Editing a nanobody against an Acidobacteriota LTD domain-containing protein

The target is an LTD domain-containing protein from an Acidobacteriota bacterium, or possibly one domain of it. The effect of each edit is inferred by modelling, so structures and outcomes alike are computed, not measured.

Target sequence: MLIVILNIPTHAHHAFGAEFDPNRPILLKGPIVRVEWVNPHTWIHVEVTADDGSKAIWMVEGGTPNTLLRRGLRRDYIQPGTVVVVDGYQSKDRTTRANARDLTFEDGRKFFMGSSGTGAPYDNDRR

Starting nanobody: QVQLQESGGGLVQPGGSLRLSCAASGRISSRDHKSWFRQAPGKEREFVATAFWIIDMTFYADSVQGRFTVSRDNAKNTVYLQMNSLKPEDTAVYYCAIKQHDGDGNDEEYWGQGTQVTVSS

Modelled complex:
């Protein structure tokens, strides 16, 4: 489908398995450069520097703004310049897009970023 | 459940070194991050370091940067805290912790019993 193929580089919002690969876990470290508090997903843009010094902007999907705020994620905590580690899963198309499970800050605080009920691996963390 | 066991604490003179261990057992994943915290008498618990599941990715508190190093042995589910150039202000009970989520966004925190580090002449 032409429209589906042409939408691969866009922010398509589907169930986890439609866009993200549960078999591609990733850790991303770097400063936040942009935050989009939008529905149905908050997007955090993180600048990651590779070992060779090259930089890439990763677009990281989290839960809805309301869900994240109810979990205690403060807007002033995820601002441009804040260094974070993102623990999550890369997109199936292998671009620099990820679905976040956890966001960890330099003071050791960790927030669950995911959306429940999407089929993501962290939906199966219940016991 | 998750059980955490710290070891390696003791009495040491200023400038000395100690290596703490945190062994994890139970329902844990190789992707569970382990954090070190410490609590000195009369003070609130403070962050020391986080060990991520990739070896070279860590966070350190400013007060220990350059003196403490985290390492890990994945086969033993054990994280180590190498503490060098110890100072009296490093005197504290050191705790290892893991935070897990239950899939609904509820958190469970697991803490060890702690190991005492005393830096004194």
């Amino acid at each position: 489908m032409l429209i589906v193929i042409l939408n691969i580089p866009t922010h398509a919002h589907h169930a986890f398995g439609a866009e993200f690969d549960p078999n591609r876990p990733i850790l991303l470290k770097g400063p936040i450069v942009r935050v989009e508090w939008v529905n149905p997903h908050t997007w955090i843009h993180v600048e990651v520097t590779a070992d060779d010094g090259s930089k890439a902007i990763w677009m990281v999907e989290g839960g809805t703004p309301n869900t994240l705020l109810r979990r205690g994620l403060r807007r002033d905590y995820i601002q441009p310049g804040t260094v974070v580690v993102v623990d999550g899963y890369q997109s199936k198309d292998r671009t620099t897009r990820a679905n976040a499970r956890d966001l960890t800050f330099e003071d050791g605080r960790k927030f669950f970023m995911g959306s429940s009920g999407t089929g993501a691996p962290y939906d199966n963390d219940r016991r | 459940q998750v059980q955490l066991q710290e070891s390696g604490g003791g009495l040491v003179q200023p400038g000395g070194s100690l290596r703490l261990s945190c062994a994890a057992s139970g329902r844990i994943s190789s992707r569970d991050h382990k954090s070190w915290f410490r609590q000195a008498p009369g003070k609130e618990r403070e962050f020391v370091a986080t060990a991520f599941w990739i070896i070279d990715m860590t966070f350190y508190a400013d007060s220990v940067q350059g003196r403490f190093t985290v390492s890990r042995d994945n086969a033993k589910n054990t994280v180590y805290l190498q503490m060098n150039s110890l100072k009296p202000e490093d005197t504290a009970v050191y705790y290892c912790a893991i935070k897990q989520h239950d899939g609904d966004g509820n958190d469970e925190e697991y803490w060890g019993q702690g190991t005492q580090v005393t830096v004194s002449s």

Numbering is sequential along each chain, not by an antibody scheme. The starting nanobody lays CDR2 across the target's strands: its F52, W53, I54 and M57 gather around target L27, while its F59 covers target K29, V85 and neighbors. In CDR1, binder R31 forms a salt bridge with target D87, and CDR3 reaches target D102, K110 and F112. Every edit is made in the binder, on the best design so far, called the parent.

1. The short version for W53L, I54W and H101K together: likely much worse binding. In the parent, W53 lies against target P25, I26 and L27 and hydrogen-bonds to target D87, I54 touches target L27, and H101 hydrogen-bonds to target D102. The variant has no reliable pose. Leucine cannot replace tryptophan's hydrogen bond, but any of the three edits could be responsible.

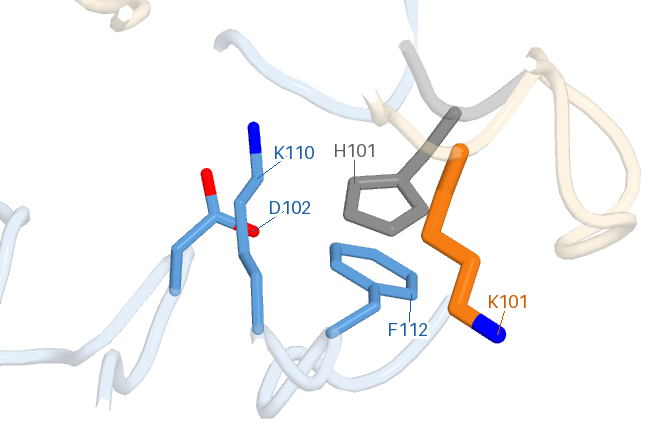
H101K laid onto the parent's pose near target D102, K110 and F112, with the old side chain gray, the new one orange and target residues blue. In every panel, a dashed line is a polar contact in that particular model; a bond that most other predictions lack is treated as absent in the text.

2. Of the parent and the design with R27S and F52Y, the better predicted binder is the parent, by far. Binder R27 rests against the like-charged target R127, and binder F52 covers target L27, V85 and T104. Removing a repulsion sounds helpful, yet the variant finds no convincing placement, and the two edits cannot be separated here.

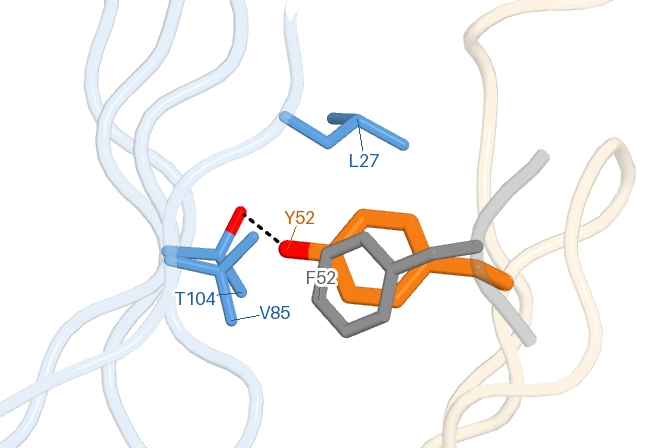
F52Y with target L27, V85 and T104.

3. F52M is predicted to hurt binding badly. The contacts of binder F52 with target L27, V85 and T104 give way to an uncertain pose. Methionine is also hydrophobic, so this patch probably prefers a flat, rigid ring to a flexible chain.

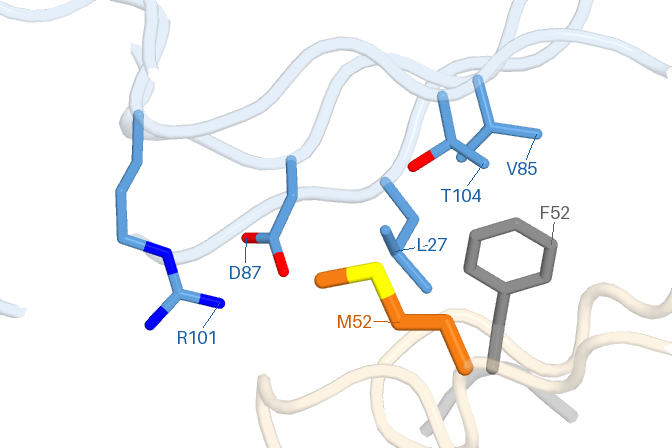
F52M laid onto the parent's pose among target L27, V85, D87 and T104.

4. The computed verdict on D102S is sharply reduced binding. This CDR3 aspartate only grazes target D125 and R126, yet with serine the binder has no dependable pose. Such light contact does not explain the loss, though the acid may shape the loop or complement nearby target arginines.

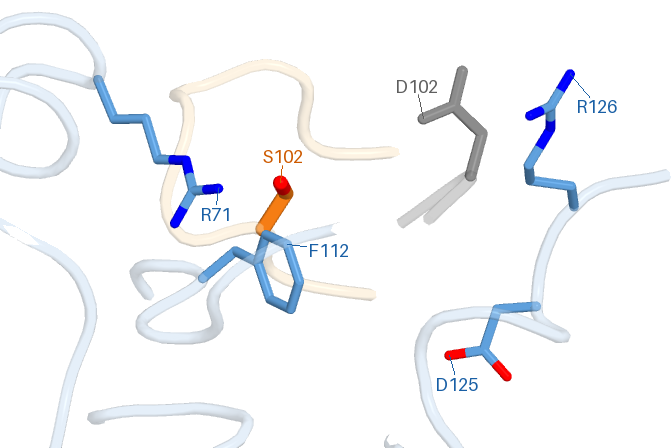
D102S laid onto the parent's pose near target R71, D125 and R126.

5. Carrying F59W and D104E, the binder is expected to hold the target more weakly than the parent does. Binder F59 sits against target K29, V83 to V85 and T104 to E106, whereas binder D104 just brushes target S116. The variant's pose is unresolved. Tryptophan may be too bulky for such close surroundings, but neither edit is isolated.

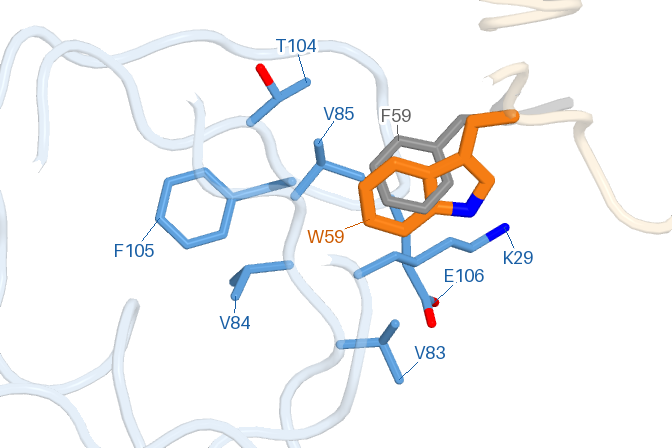
F59W with target K29, V85, T104 and E106.

6. For K99F, the short version is likely better binding. This CDR3 position keeps its backbone hydrogen bond to target K110 and gives up the one from its side chain to that residue's backbone. The contacts alone do not explain the gain, though removing a positive charge beside a target lysine may help. This design becomes the parent.

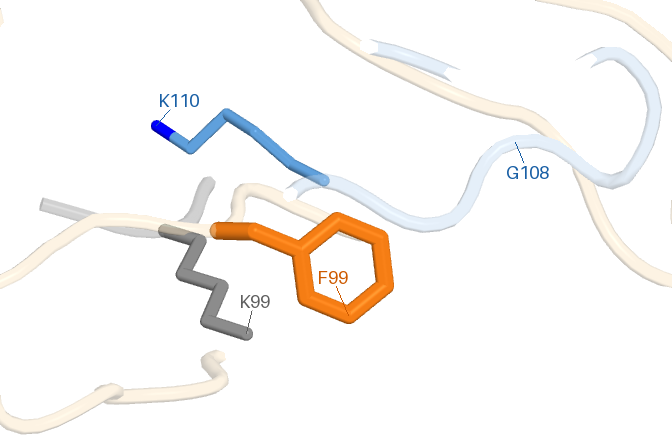
K99F with target G108 and K110.

7. Between the parent and the D107L design, neither is predicted to bind better. The CDR3 aspartate has no lasting target contact, and leucine only skims target K110, apparently too little to matter. The edit is not kept.

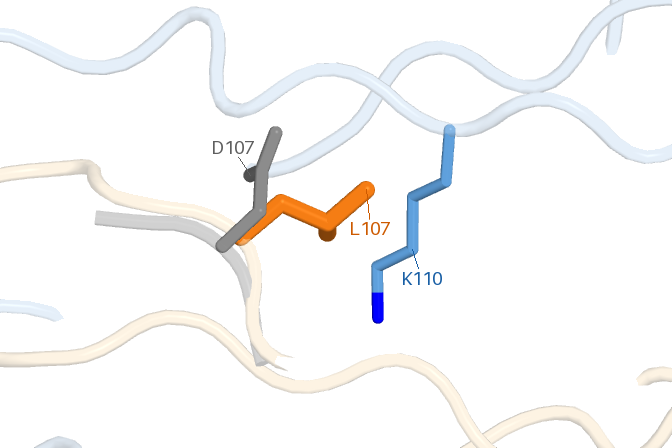
D107L with target K110.

8. R31D is modelled as very damaging to binding. Binder R31 forms a salt bridge with target D87 and both hydrogen-bonds to and leans on target Y89. With aspartate, no credible pose emerges. The likely reason is that a short acid cannot replace these contacts and faces a like charge at target D87.

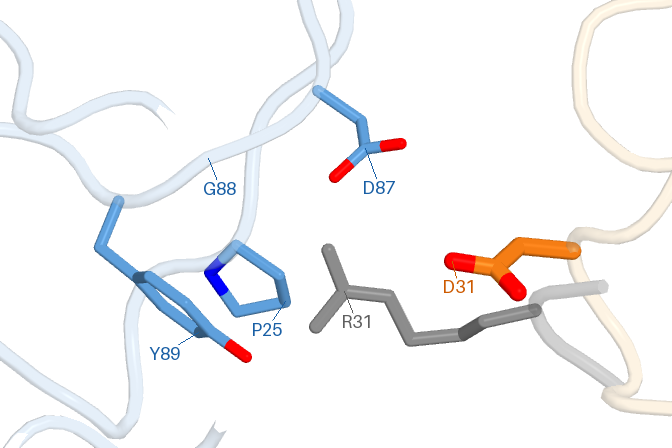
R31D with target P25, D87 and Y89.

9. The predicted verdict on W53S is greatly reduced binding. The tryptophan covers target P25, I26 and L27 and donates a hydrogen bond to target D87, while the serine variant cannot be placed with confidence. Serine probably lacks both the surface and the reach for this double role.

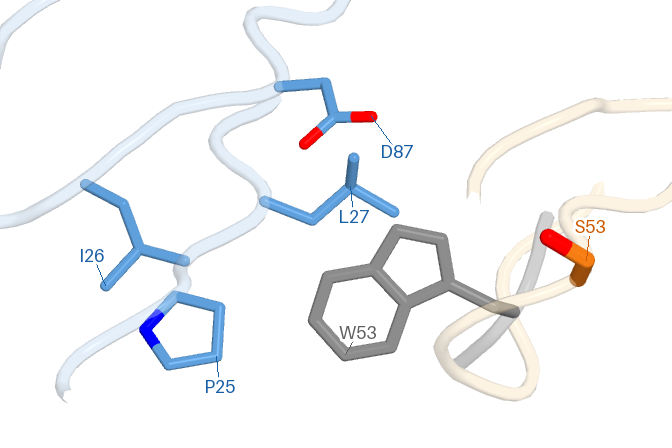
W53S with target P25, I26, L27 and D87.

10. With H33T, D56G and D107L, the binder forms a stronger predicted interaction than the parent. The pose shifts. Binder H33 lay against target K110, whereas T33 touches target G108 and hydrogen-bonds to its backbone. Binder L107 now meets target F111, and position 56 has no stable contact before or after.

Elsewhere, binder S35 and F37 engage target D107, and binder R31 gains a backbone hydrogen bond to target K110 while losing its bond to target Y89. Binder F47 leaves target G108, and binder F52 leaves target L27. D107L alone changed little, so the gain seems to need at least one of the other edits. All three are carried forward.

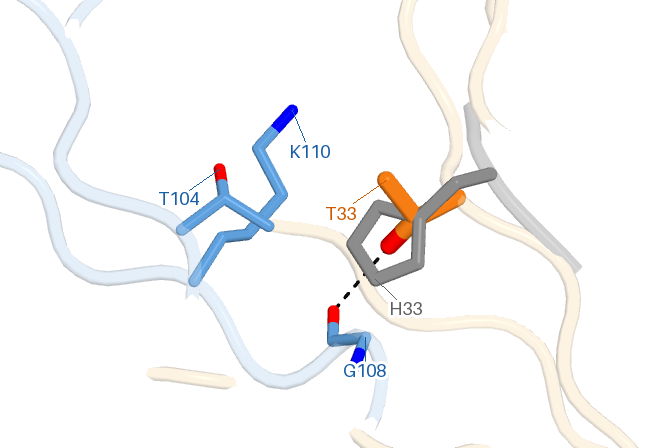
H33T with target T104, G108 and K110, the old binder laid onto the new pose.

11. In short, F59Y likely binds much worse. The ring still contacts target K29, V85 and E106 and adds target V83. However, binder T50 loses its hydrogen bonds to the backbone of target E106 and D107, and binder F52 leaves target T104. Accommodating the extra hydroxyl may push neighboring binder residues out of position.

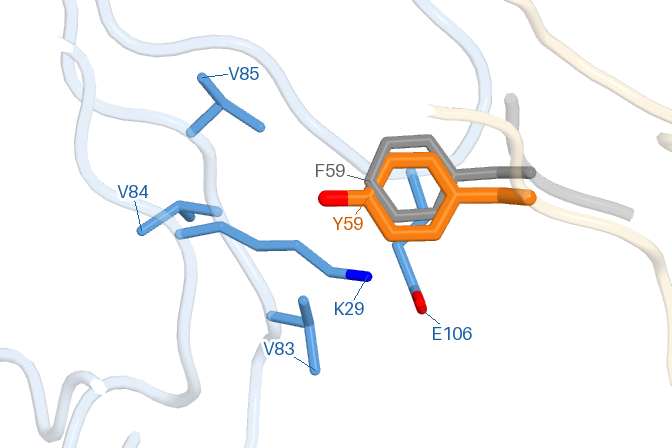
F59Y with target K29, V83, V85 and E106.

12. Comparing the parent with F52Y alone, the prediction favors neither. Tyrosine stays on target T104 and trades contact with target V85 for a hydrogen bond to target D102. Binder I55 and M57 gain contacts while binder W53 and I54 lose some, and these changes seem to cancel. Tyrosine is tolerated in this pose, which need not hold for the earlier parent of design 2. F52 stays.

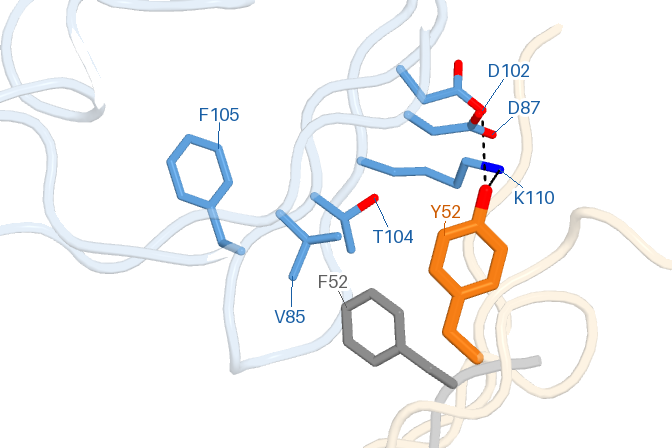
F52Y with target V85, D102 and T104.

13. Together, T33A, G103A and G105M are predicted to hurt binding. Alanine at binder position 33 loses the hydrogen bond to the target G108 backbone. In CDR3, A103 remains peripheral near target R126, while M105 settles against target F112 and D125. Binder D32 gains a salt bridge with target K110, but binder R31 loses its backbone bond there. The lost hydrogen bonds may outweigh the gains, though no single edit can be blamed.

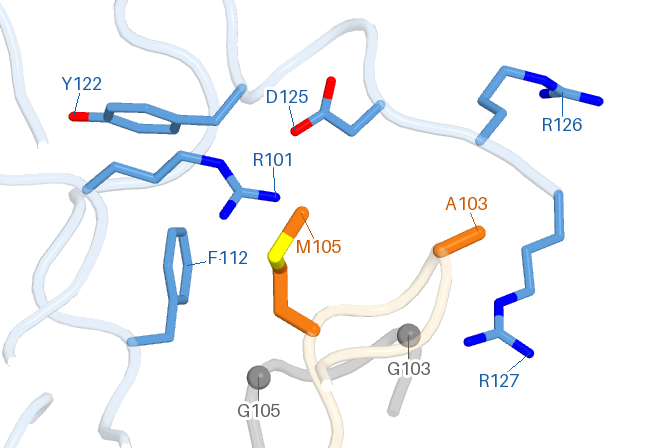
G105M and G103A with target F112, D125, R126 and R127.

14. The modelled verdict on H101L is improved binding. Histidine lies against target K110, F111 and F112 and hydrogen-bonds to the backbone of the last. Leucine gives up that bond, keeps all three neighbors and adds target D102, while binder M57 gains contact with target L27. Nonpolar fit against the phenylalanines and the lysine's carbon chain seems worth more than the bond. H101L joins the parent.

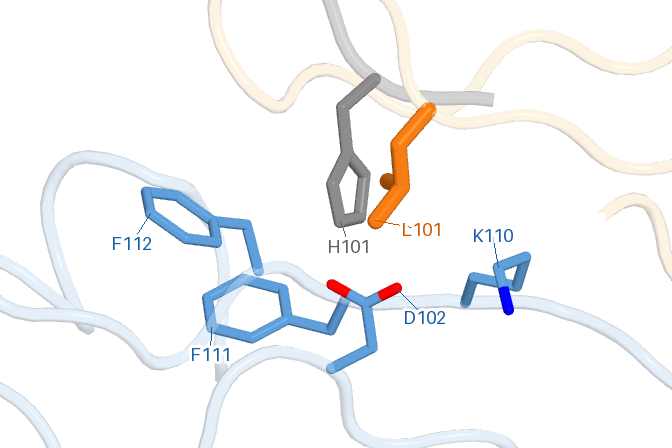
H101L with target D102, K110, F111 and F112.

15. Carrying G103E and N106I, the binder is expected to bind more strongly than the parent. Binder E103 only grazes target R126 and R127, although its charge suits them. Binder N106 had no consistent contact, whereas I106 rests against R71 in a target helix. Binder L107 also leaves target K110. Either edit could supply the gain, and both are kept.

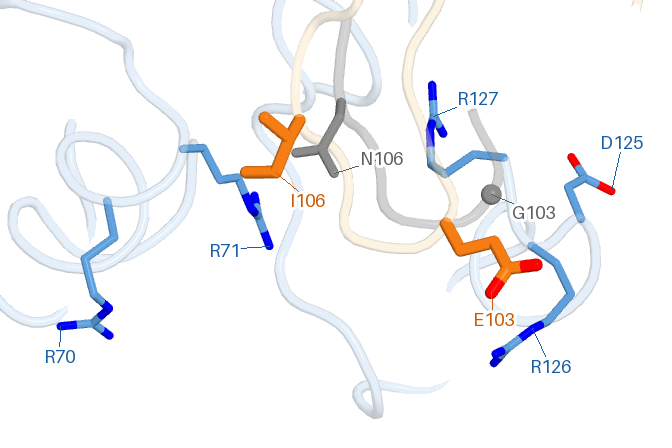
G103E and N106I with target R71, R126 and R127.

16. The short version for T50L: likely worse binding. Binder T50 hydrogen-bonds to the backbone of target E106, D107 and G108, while leucine merely touches target G108. This turn in the target appears to need a small polar partner, so T50 stays.

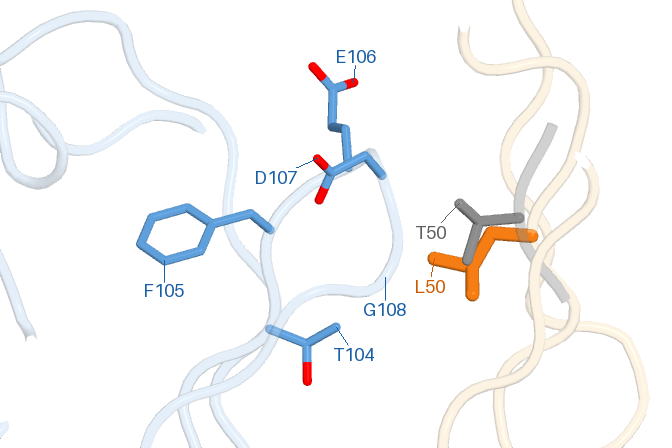
T50L with target E106, D107 and G108.

The best overall is design 15, predicted to bind far better than the start and with a confidently modelled interface. It carries H33T, D56G, K99F, H101L, G103E, N106I and D107L.

Final nanobody: QVQLQESGGGLVQPGGSLRLSCAASGRISSRDTKSWFRQAPGKEREFVATAFWIIGMTFYADSVQGRFTVSRDNAKNTVYLQMNSLKPEDTAVYYCAIFQLDEDGILEEYWGQGTQVTVSS

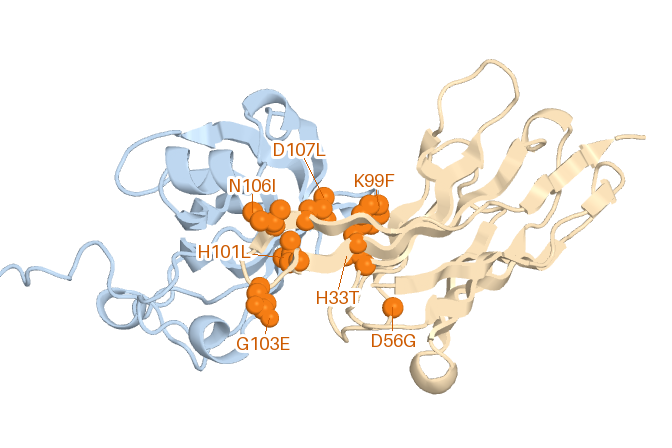
The whole final complex, with the target pale blue, the binder pale orange and side chains that differ from the start as orange spheres.

What does this target want from a binder? The predictions favor aromatic rings on its strands: binder F52 against target V85 and T104, binder F59 against target K29, V85 and E106, and binder W53 beside target D87. They favor arginine at binder position 31, which ends up in salt bridges with target D87 and D102. The target's E106 to G108 turn suits small hydroxyl side chains that bond to its backbone, best supported for binder T50 and also seen with T33 and S35.

In CDR3, the predictions favor nonpolar side chains: binder F99 against target G108 and R109, and binder L101 against target K110 to F112. Binder I106 and L107 fit the same pattern, although they improved the design only alongside other edits. The predictions argue against an acid at binder position 31, leucine at 50, methionine at 52, serine at 53 and tyrosine at 59. They also favor keeping binder D102, which appears to matter despite its slight contact.